# Recognition of a bacterial PIN domain by a nanobody

The target is a bacterial PIN domain protein, from a family best known for its ribonucleases. The site is a largely helical surface that mixes hydrophobic side chains with lysines.

Target sequence: MLIYLDNCCFNRPFDNQSQLKIEVESKAKLLIQAKILNKEYELCWSYMLDYENSINPFTDRKNRISKWKQLSSVNCDKKNKAIIEISKGLLEKGLKIKDSVHVACAIYCKCEYFITTDMGILNKKVDDIKIVDPLEFIRRENL

Starting nanobody: QVQLVESGGGLVQPGRSLRLSCAASGYTLKNSETAWYRQAPGKQRELVASILGDDLTDYADSVKGRFTISRDNGKNTVYLQMNSLKPEDTAVYYCNVEDINYWGQGTQVTVSS

Predicted complex (target, then binder):
């Protein structure tokens, strides 16, 4: 199964958990990451993830995310006309411009799931791919 | 050090055009997301237009068809061409590099008879 993780899903859990939802969501992220490490899921990478990591000001986070790229089995490593056309359709559905590229890359690479915690993406009606938060993914996959 | 300098604002009559410029230094705009926002008195700042790379632009519904965002990579400058200006377009216009959340000082656009 090929999955695409939005950049927010690579962050380490908070040390200070002020809300139960944030804590449970962090545990779900860690479980998904463990399944990727164990080769139970295939990870999709993209040029948009490369770009966002390149401008990451926190060196420890940048290095951690770069290690995840090395574990990916599919890499959408450059933009093309098909991705741009998919992105334009997603912009019309109300996604932000960078989010539209992330989701377009996942659709282009035929990912089964796009996993994110961004409500701006989760609240949009995108039919071409399953867009879920980490908890909903765990529920759908009976983990 | 990053700097964004907006220019091209002014007072114009309804139906006229203005071209705003956002010249960047200390940061290369070519592959980044750059946007124009505006804020009218007593209102929240709103997105007007954005550009990502060479291929993707997005516009607020209120300006679609009248405004065009573009970039000159040689000058490291993003433009907003504003045609068919209306009194409702009166605001301070800000340039923003979304990638680093950096803002210019703004330029005033006033549309009145």
């Amino acid at each position: 199964m090929l999955i695409y993780l939005d950049n927010c899903c690579f962050n380490r859990p908070f040390d200070n958990q002020s809300q139960l939802k944030i804590e449970v969501e962090s545990k779900a992220k860690l479980l998904i990451q463990a399944k990727i490490l164990n080769k139970e899921y295939e990870l999709c990478w993209s040029y948009m993830l490369d770009y966002e990591n390149s401008i990451n000001p926190f060196t420890d986070r940048k290095n951690r995310i770069s290690k995840w790229k090395q574990l990916s089995s599919v890499n959408c490593d450059k933009k093309n006309k098909a991705i741009i056309e998919i992105s334009k359709g997603l912009l019309e559905k109300g996604l932000k411009i960078k989010d539209s590229v992330h989701v377009a890359c996942a659709i282009y690479c035929k990912c089964e799931y796009f996993i994110t915690t961004d409500m701006g993406i989760l609240n949009k009606k995108v039919d071409d791919i399953k867009i879920v938060d980490p908890l909903e993914f765990i529920r759908r996959e009976n983990l | 050090q990053v700097q964004l300098v907006e220019s091209g604002g002014g007072l114009v009559q309804p139906g006229r055009s203005l071209r705003l410029s956002c010249a960047a230094s200390g940061y290369t705009l070519k592959n980044s997301e750059t946007a124009w926002y505006r804020q009218a008195p007593g209102k929240q700042r709103e997105l007007v237009a954005s550009i990502l790379g060479d291929d993707l632009t997005d516009y607020a519904d209120s300006v679609k068809g009248r405004f065009t965002i573009s970039r000159d990579n040689g000058k490291n400058t993003v433009y907003l061409q504003m045609n068919s200006l209306k009194p409702e377009d009166t605001a301070v216009y800000y340039c923003n590099v979304e990638d680093i959340n950096y803002w210019g000082q703004g330029t005033q656009v006033t549309v009145s008879s």

Every structure and binding effect described here is computed, not measured. Residues are numbered sequentially along each chain, without an antibody numbering scheme. All substitutions are in the binder, and each variant is compared with the current lead, initially the starting nanobody.

## The surface around target Ile97

Glu33→Tyr + Asp55→Arg replaces two acids. Glu33, in CDR1, lies against target Ile97 and Lys98, while Asp55, in CDR2, forms a salt bridge with target Lys79 and touches Ile84. The variant is predicted to bind more weakly, with no reliable bound structure. Arginine may repel Lys79, but the two effects cannot be separated.

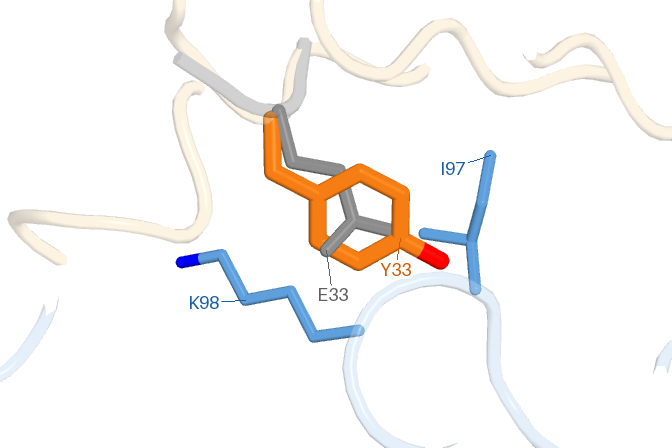
Glu33→Tyr, overlaid on the lead's pose near target Ile97 and Lys98, with the old side chain gray, the new one orange and target residues blue. Each close-up shows one of several predicted models, with close polar atoms joined by dashes; the description keeps to bonds found in a majority of the models.

Ile51→Leu + Asp58→Leu alters marginal contacts: both old residues graze target Ile97, and Asp58 also grazes Leu91. Predicted binding is weaker. The binder's placement is uncertain, and such faint contacts do not explain the loss.

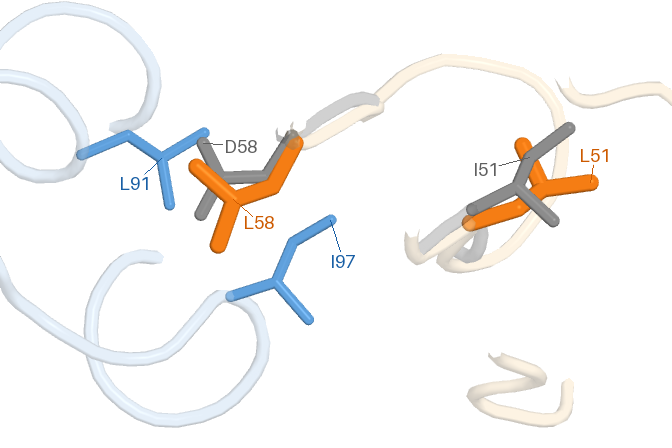
Ile51→Leu + Asp58→Leu beside target Leu91 and Ile97.

In Leu56→Gly + Asp99→Glu, the original leucine nestles among target Ile84, Ser87, Lys88 and Ile97. The CDR3 aspartate hydrogen-bonds to target Tyr51, contacts Ile55 and pairs with Lys98. This variant is expected to bind more weakly and has no dependable pose. Losing leucine's hydrophobic bulk is a plausible cause.

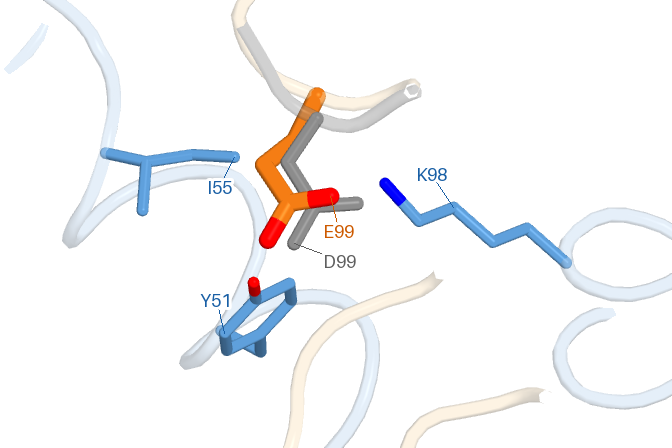
Asp99→Glu, overlaid on the lead's pose near target Tyr51, Ile55 and Lys98.

Asp54→Ala + Thr57→Asp moves a negative charge along CDR2. Asp54 only brushes target Lys79, as Thr57 does Leu91 and Ile97. Computed binding weakens, and no trustworthy structure emerges to show why.

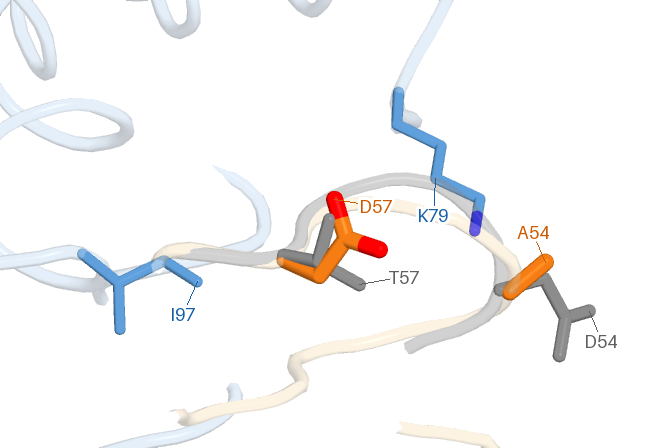
Asp54→Ala + Thr57→Asp, overlaid on the lead's pose near target Lys79 and Ile97.

Leu56→Pro + Asp58→Tyr changes the leucine between target Ile84 and Ile97 and the aspartate near target Leu91. The pair is predicted to bind more weakly, so the starting design remains the lead. No clear pose is found, but proline could both shorten the side chain's reach and constrain the loop.

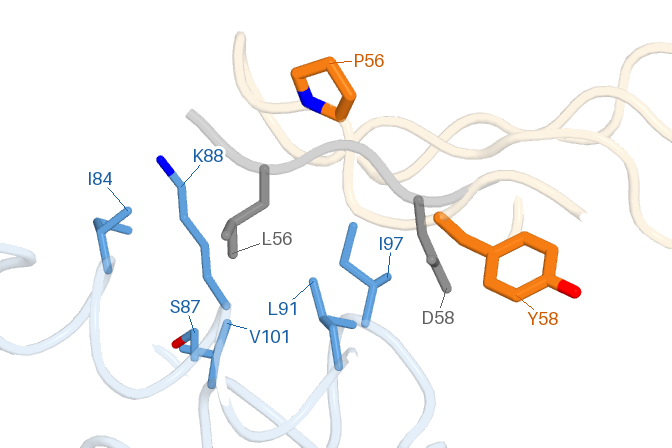
Leu56→Pro + Asp58→Tyr, overlaid on the lead's pose near target Ile84, Leu91 and Ile97.

## Target Tyr51 and its neighbors

Glu33→Leu + Leu52→Phe replaces two residues that rest on target Ile97 and Lys98. The variant is predicted to bind more tightly and becomes the current lead. Leu33 contacts Lys98 and makes a backbone hydrogen bond to target Tyr51, while Phe52 spans target Met48, Tyr51 and Ile97. Binder Glu98 takes over the Lys98 salt bridge from Asp99, and Leu56 loses contact with target Lys88. Broader hydrophobic coverage may account for the gain, though neither substitution is tested alone.

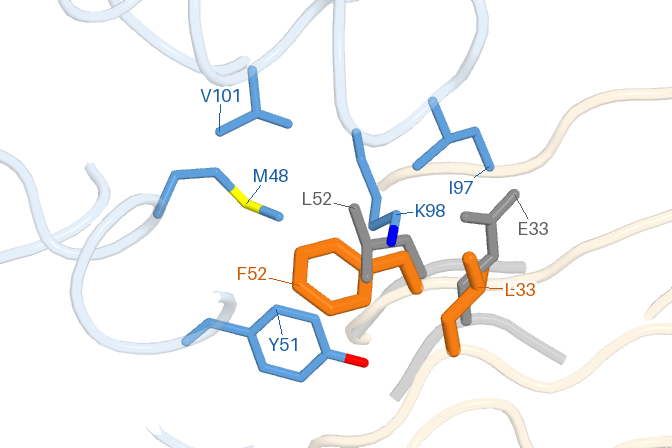
Glu33→Leu + Leu52→Phe among target Met48, Tyr51, Ile97, Lys98 and Val101.

Ser32→Val + Glu98→Gln changes a serine at the fringe of target Tyr51 and the glutamate now paired with target Lys98. Weaker binding is predicted. Val32 settles against Tyr51, but Gln98 holds no lasting contact, and binder Asp99 resumes the salt bridge. Losing the glutamate's interactions probably outweighs the added packing.

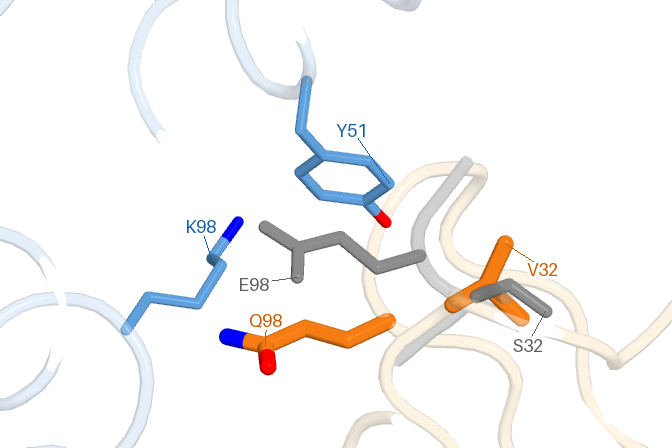
Ser32→Val + Glu98→Gln beside target Tyr51 and Lys98.

Leu56→Met + Glu98→Asp reshapes the side chain lying on target Ile84, Ser87 and Ile97 and shortens the acid paired with target Lys98. The variant is predicted to bind far more weakly and cannot be placed reliably. Since hydrophobic character and charge are preserved, shape or reach seems to matter at one or both positions.

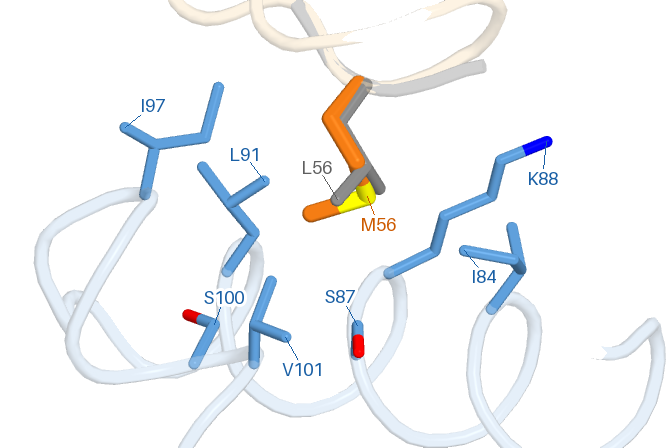
Leu56→Met near target Ile84, Ser87, Lys88 and Ile97.

Asn31→Asp + Ser32→Gly alters two CDR1 residues that skim target Tyr51. Predicted binding tightens, and both substitutions are carried forward. The new residues remain peripheral, but Leu56 regains target Lys88, and the salt bridge to target Lys98 passes from Glu98 to Asp99. Local contacts do not explain the gain; glycine's flexibility or added negative charge near the target's lysines might.

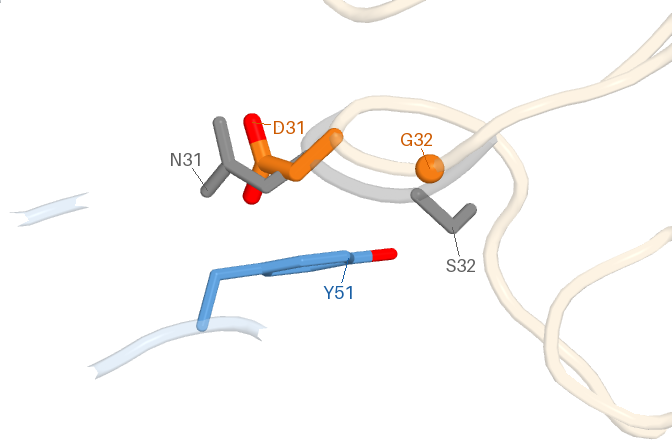
Asn31→Asp + Ser32→Gly beside target Tyr51.

In Thr34→Val + Phe52→Leu, the threonine has no persistent target contact, whereas the phenylalanine now covers target Met48, Tyr51, Ile97, Lys98 and Val101. The variant is predicted to bind more tightly and takes the lead. Leu52 keeps Met48 and Ile97, and Val34 stays off the interface. The Leu33 backbone bond to Tyr51 reappears and Asp54 pairs with target Lys79, while Asp99 loses its Tyr51 packing and Lys98 salt bridge. The loops may simply seat better. An aromatic ring at binder position 52 appears unnecessary.

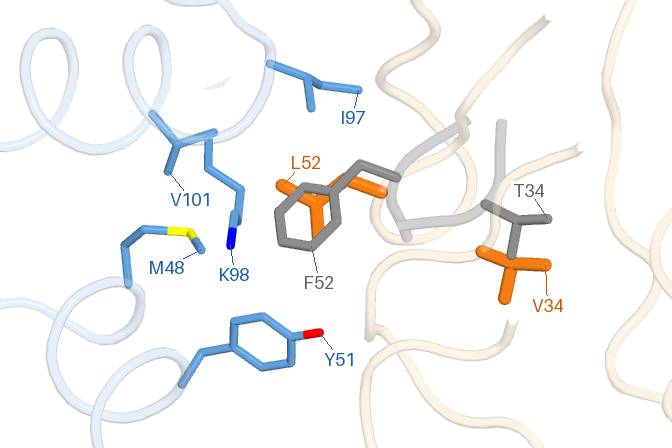
Thr34→Val + Phe52→Leu with target Met48, Tyr51, Ile97, Lys98 and Val101.

## The contacts at target Lys79 and Lys98

Asp55→Gly + Glu98→Phe replaces an acid at each lysine. In the current lead, Asp55 pairs with target Lys79 and touches Ile84, while Glu98 pairs with target Lys98, hydrogen-bonds to Tyr51 and lies against Tyr51 and Ile55. Computed binding is far weaker, with no credible pose. Removing both salt bridges is a likely cause.

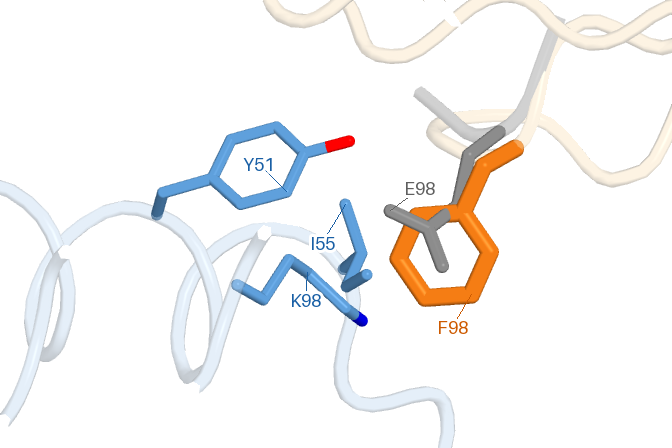
Glu98→Phe, overlaid on the lead's pose near target Tyr51, Ile55 and Lys98.

Asp54→Trp + Asp55→Leu puts hydrophobic side chains in place of both partners of target Lys79. The variant is predicted to bind much more weakly. Trp54 finds no stable contact, and Leu55 merely grazes target Lys88. Binder Asp31 picks up Lys79, Leu56 shifts from target Ile84 to Leu91, and Asp99 leans on target Tyr51. The shifts suggest that the aspartate pair helps hold CDR2 in register.

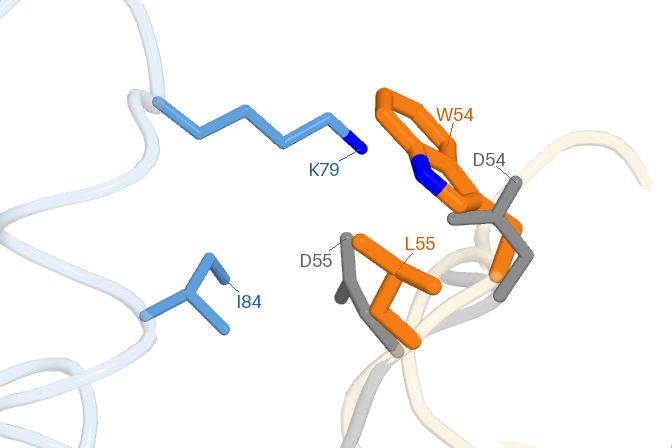
Asp54→Trp + Asp55→Leu beside target Lys79 and Ile84.

Asp55→Gln + Leu56→Ile neutralizes one partner of target Lys79 and moves the branch point of the side chain touching target Ile84, Ser87, Lys88 and Ile97. The prediction is weaker binding. Gln55 keeps the Ile84 contact without the salt bridge, and Ile56 retains only Ile84 and Ile97. Either loss could be responsible, and new packing of Asp99 on target Tyr51 apparently does not compensate.

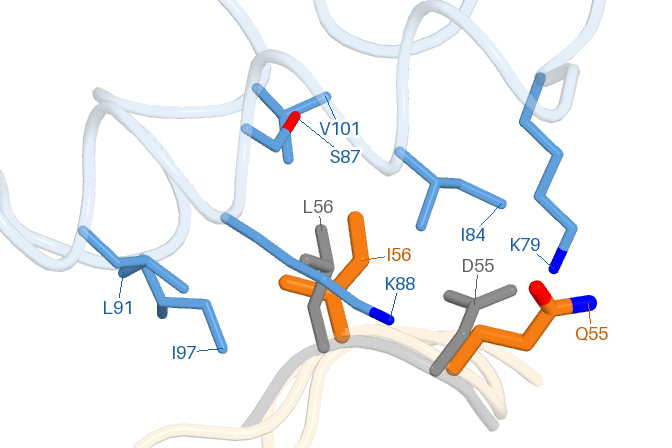
Asp55→Gln + Leu56→Ile among target Lys79, Ile84, Ser87, Lys88 and Ile97.

Ser50→Arg + Glu98→Ser changes a serine just within reach of target Ile97 and the glutamate engaging target Tyr51, Ile55 and Lys98. This variant is expected to bind far more weakly. Neither new residue holds a contact, the Leu33 backbone bond disappears, and Asp58 leaves target Leu91. Binder Asp99 takes up Tyr51 and Lys98 but seems a poor stand-in, although arginine's bulk and charge may also hurt.

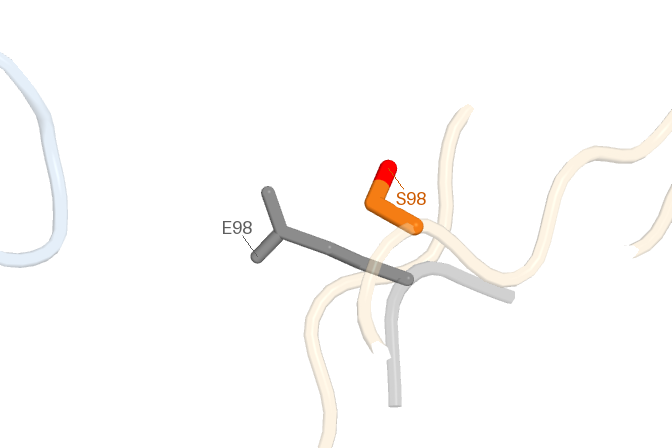
Glu98→Ser, with the lead overlaid on the variant's pose and no target residue close enough to draw.

Ile51→Leu + Asp99→Glu modifies a residue that brushes target Ile97 and lengthens the acid hydrogen-bonded to target Tyr51. The variant is predicted to bind more tightly and becomes the lead. Leu51 remains marginal, Glu99 rests against Tyr51 in place of the hydrogen bond, and binder Glu98 adds packing against target Lys98. A closer CDR3 fit may explain the gain. Both substitutions appeared earlier in variants predicted to be weaker, which suggests that their partners or the surrounding sequence mattered there.

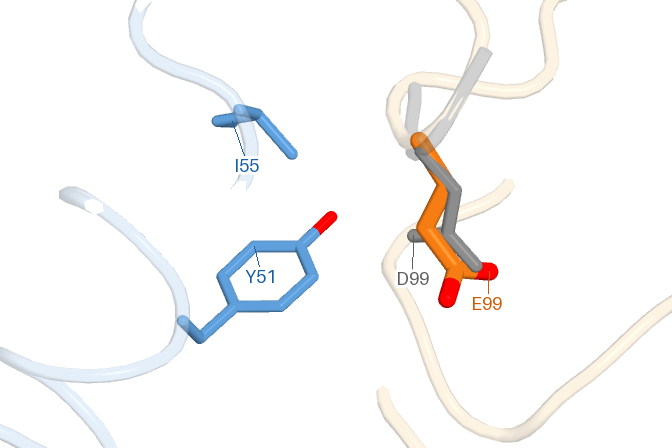
Asp99→Glu beside target Tyr51 and Ile55.

## The interface as a whole

This last variant is the best overall and is predicted to bind far more tightly than the start. It carries Asn31→Asp + Ser32→Gly + Glu33→Leu + Thr34→Val + Ile51→Leu + Asp99→Glu, with position 52 back at leucine, and its interface is modelled with confidence.

Final nanobody: QVQLVESGGGLVQPGRSLRLSCAASGYTLKDGLVAWYRQAPGKQRELVASLLGDDLTDYADSVKGRFTISRDNGKNTVYLQMNSLKPEDTAVYYCNVEEINYWGQGTQVTVSS

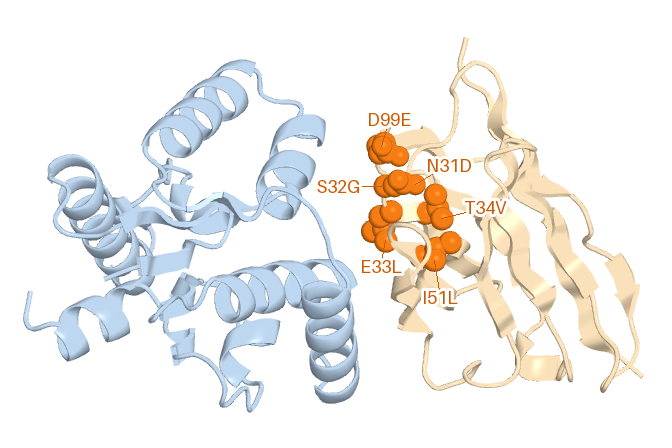
The final complex, with the target pale blue, the binder pale orange and side chains that differ from the start as orange spheres.

The predictions favor a binder with a hydrophobic center flanked by acids. Leucine suits binder position 56, against target Ile84, Ser87, Lys88 and Ile97, and position 52, against target Met48 and Ile97. It also suits position 33, where it touches target Lys98 while the backbone bonds to Tyr51. On one flank, binder Asp54 and Asp55 pair with target Lys79. On the other, binder Glu98 engages target Lys98, Tyr51 and Ile55, with binder Glu99 also resting on the tyrosine.

The predictions disfavor removing the CDR2 acids, shortening or neutralizing Glu98, and replacing Leu56, even with isoleucine or methionine. Because every substitution came in a pair, these preferences are best supported at binder positions 55, 56 and 98, where several different replacements all accompany weaker predicted binding.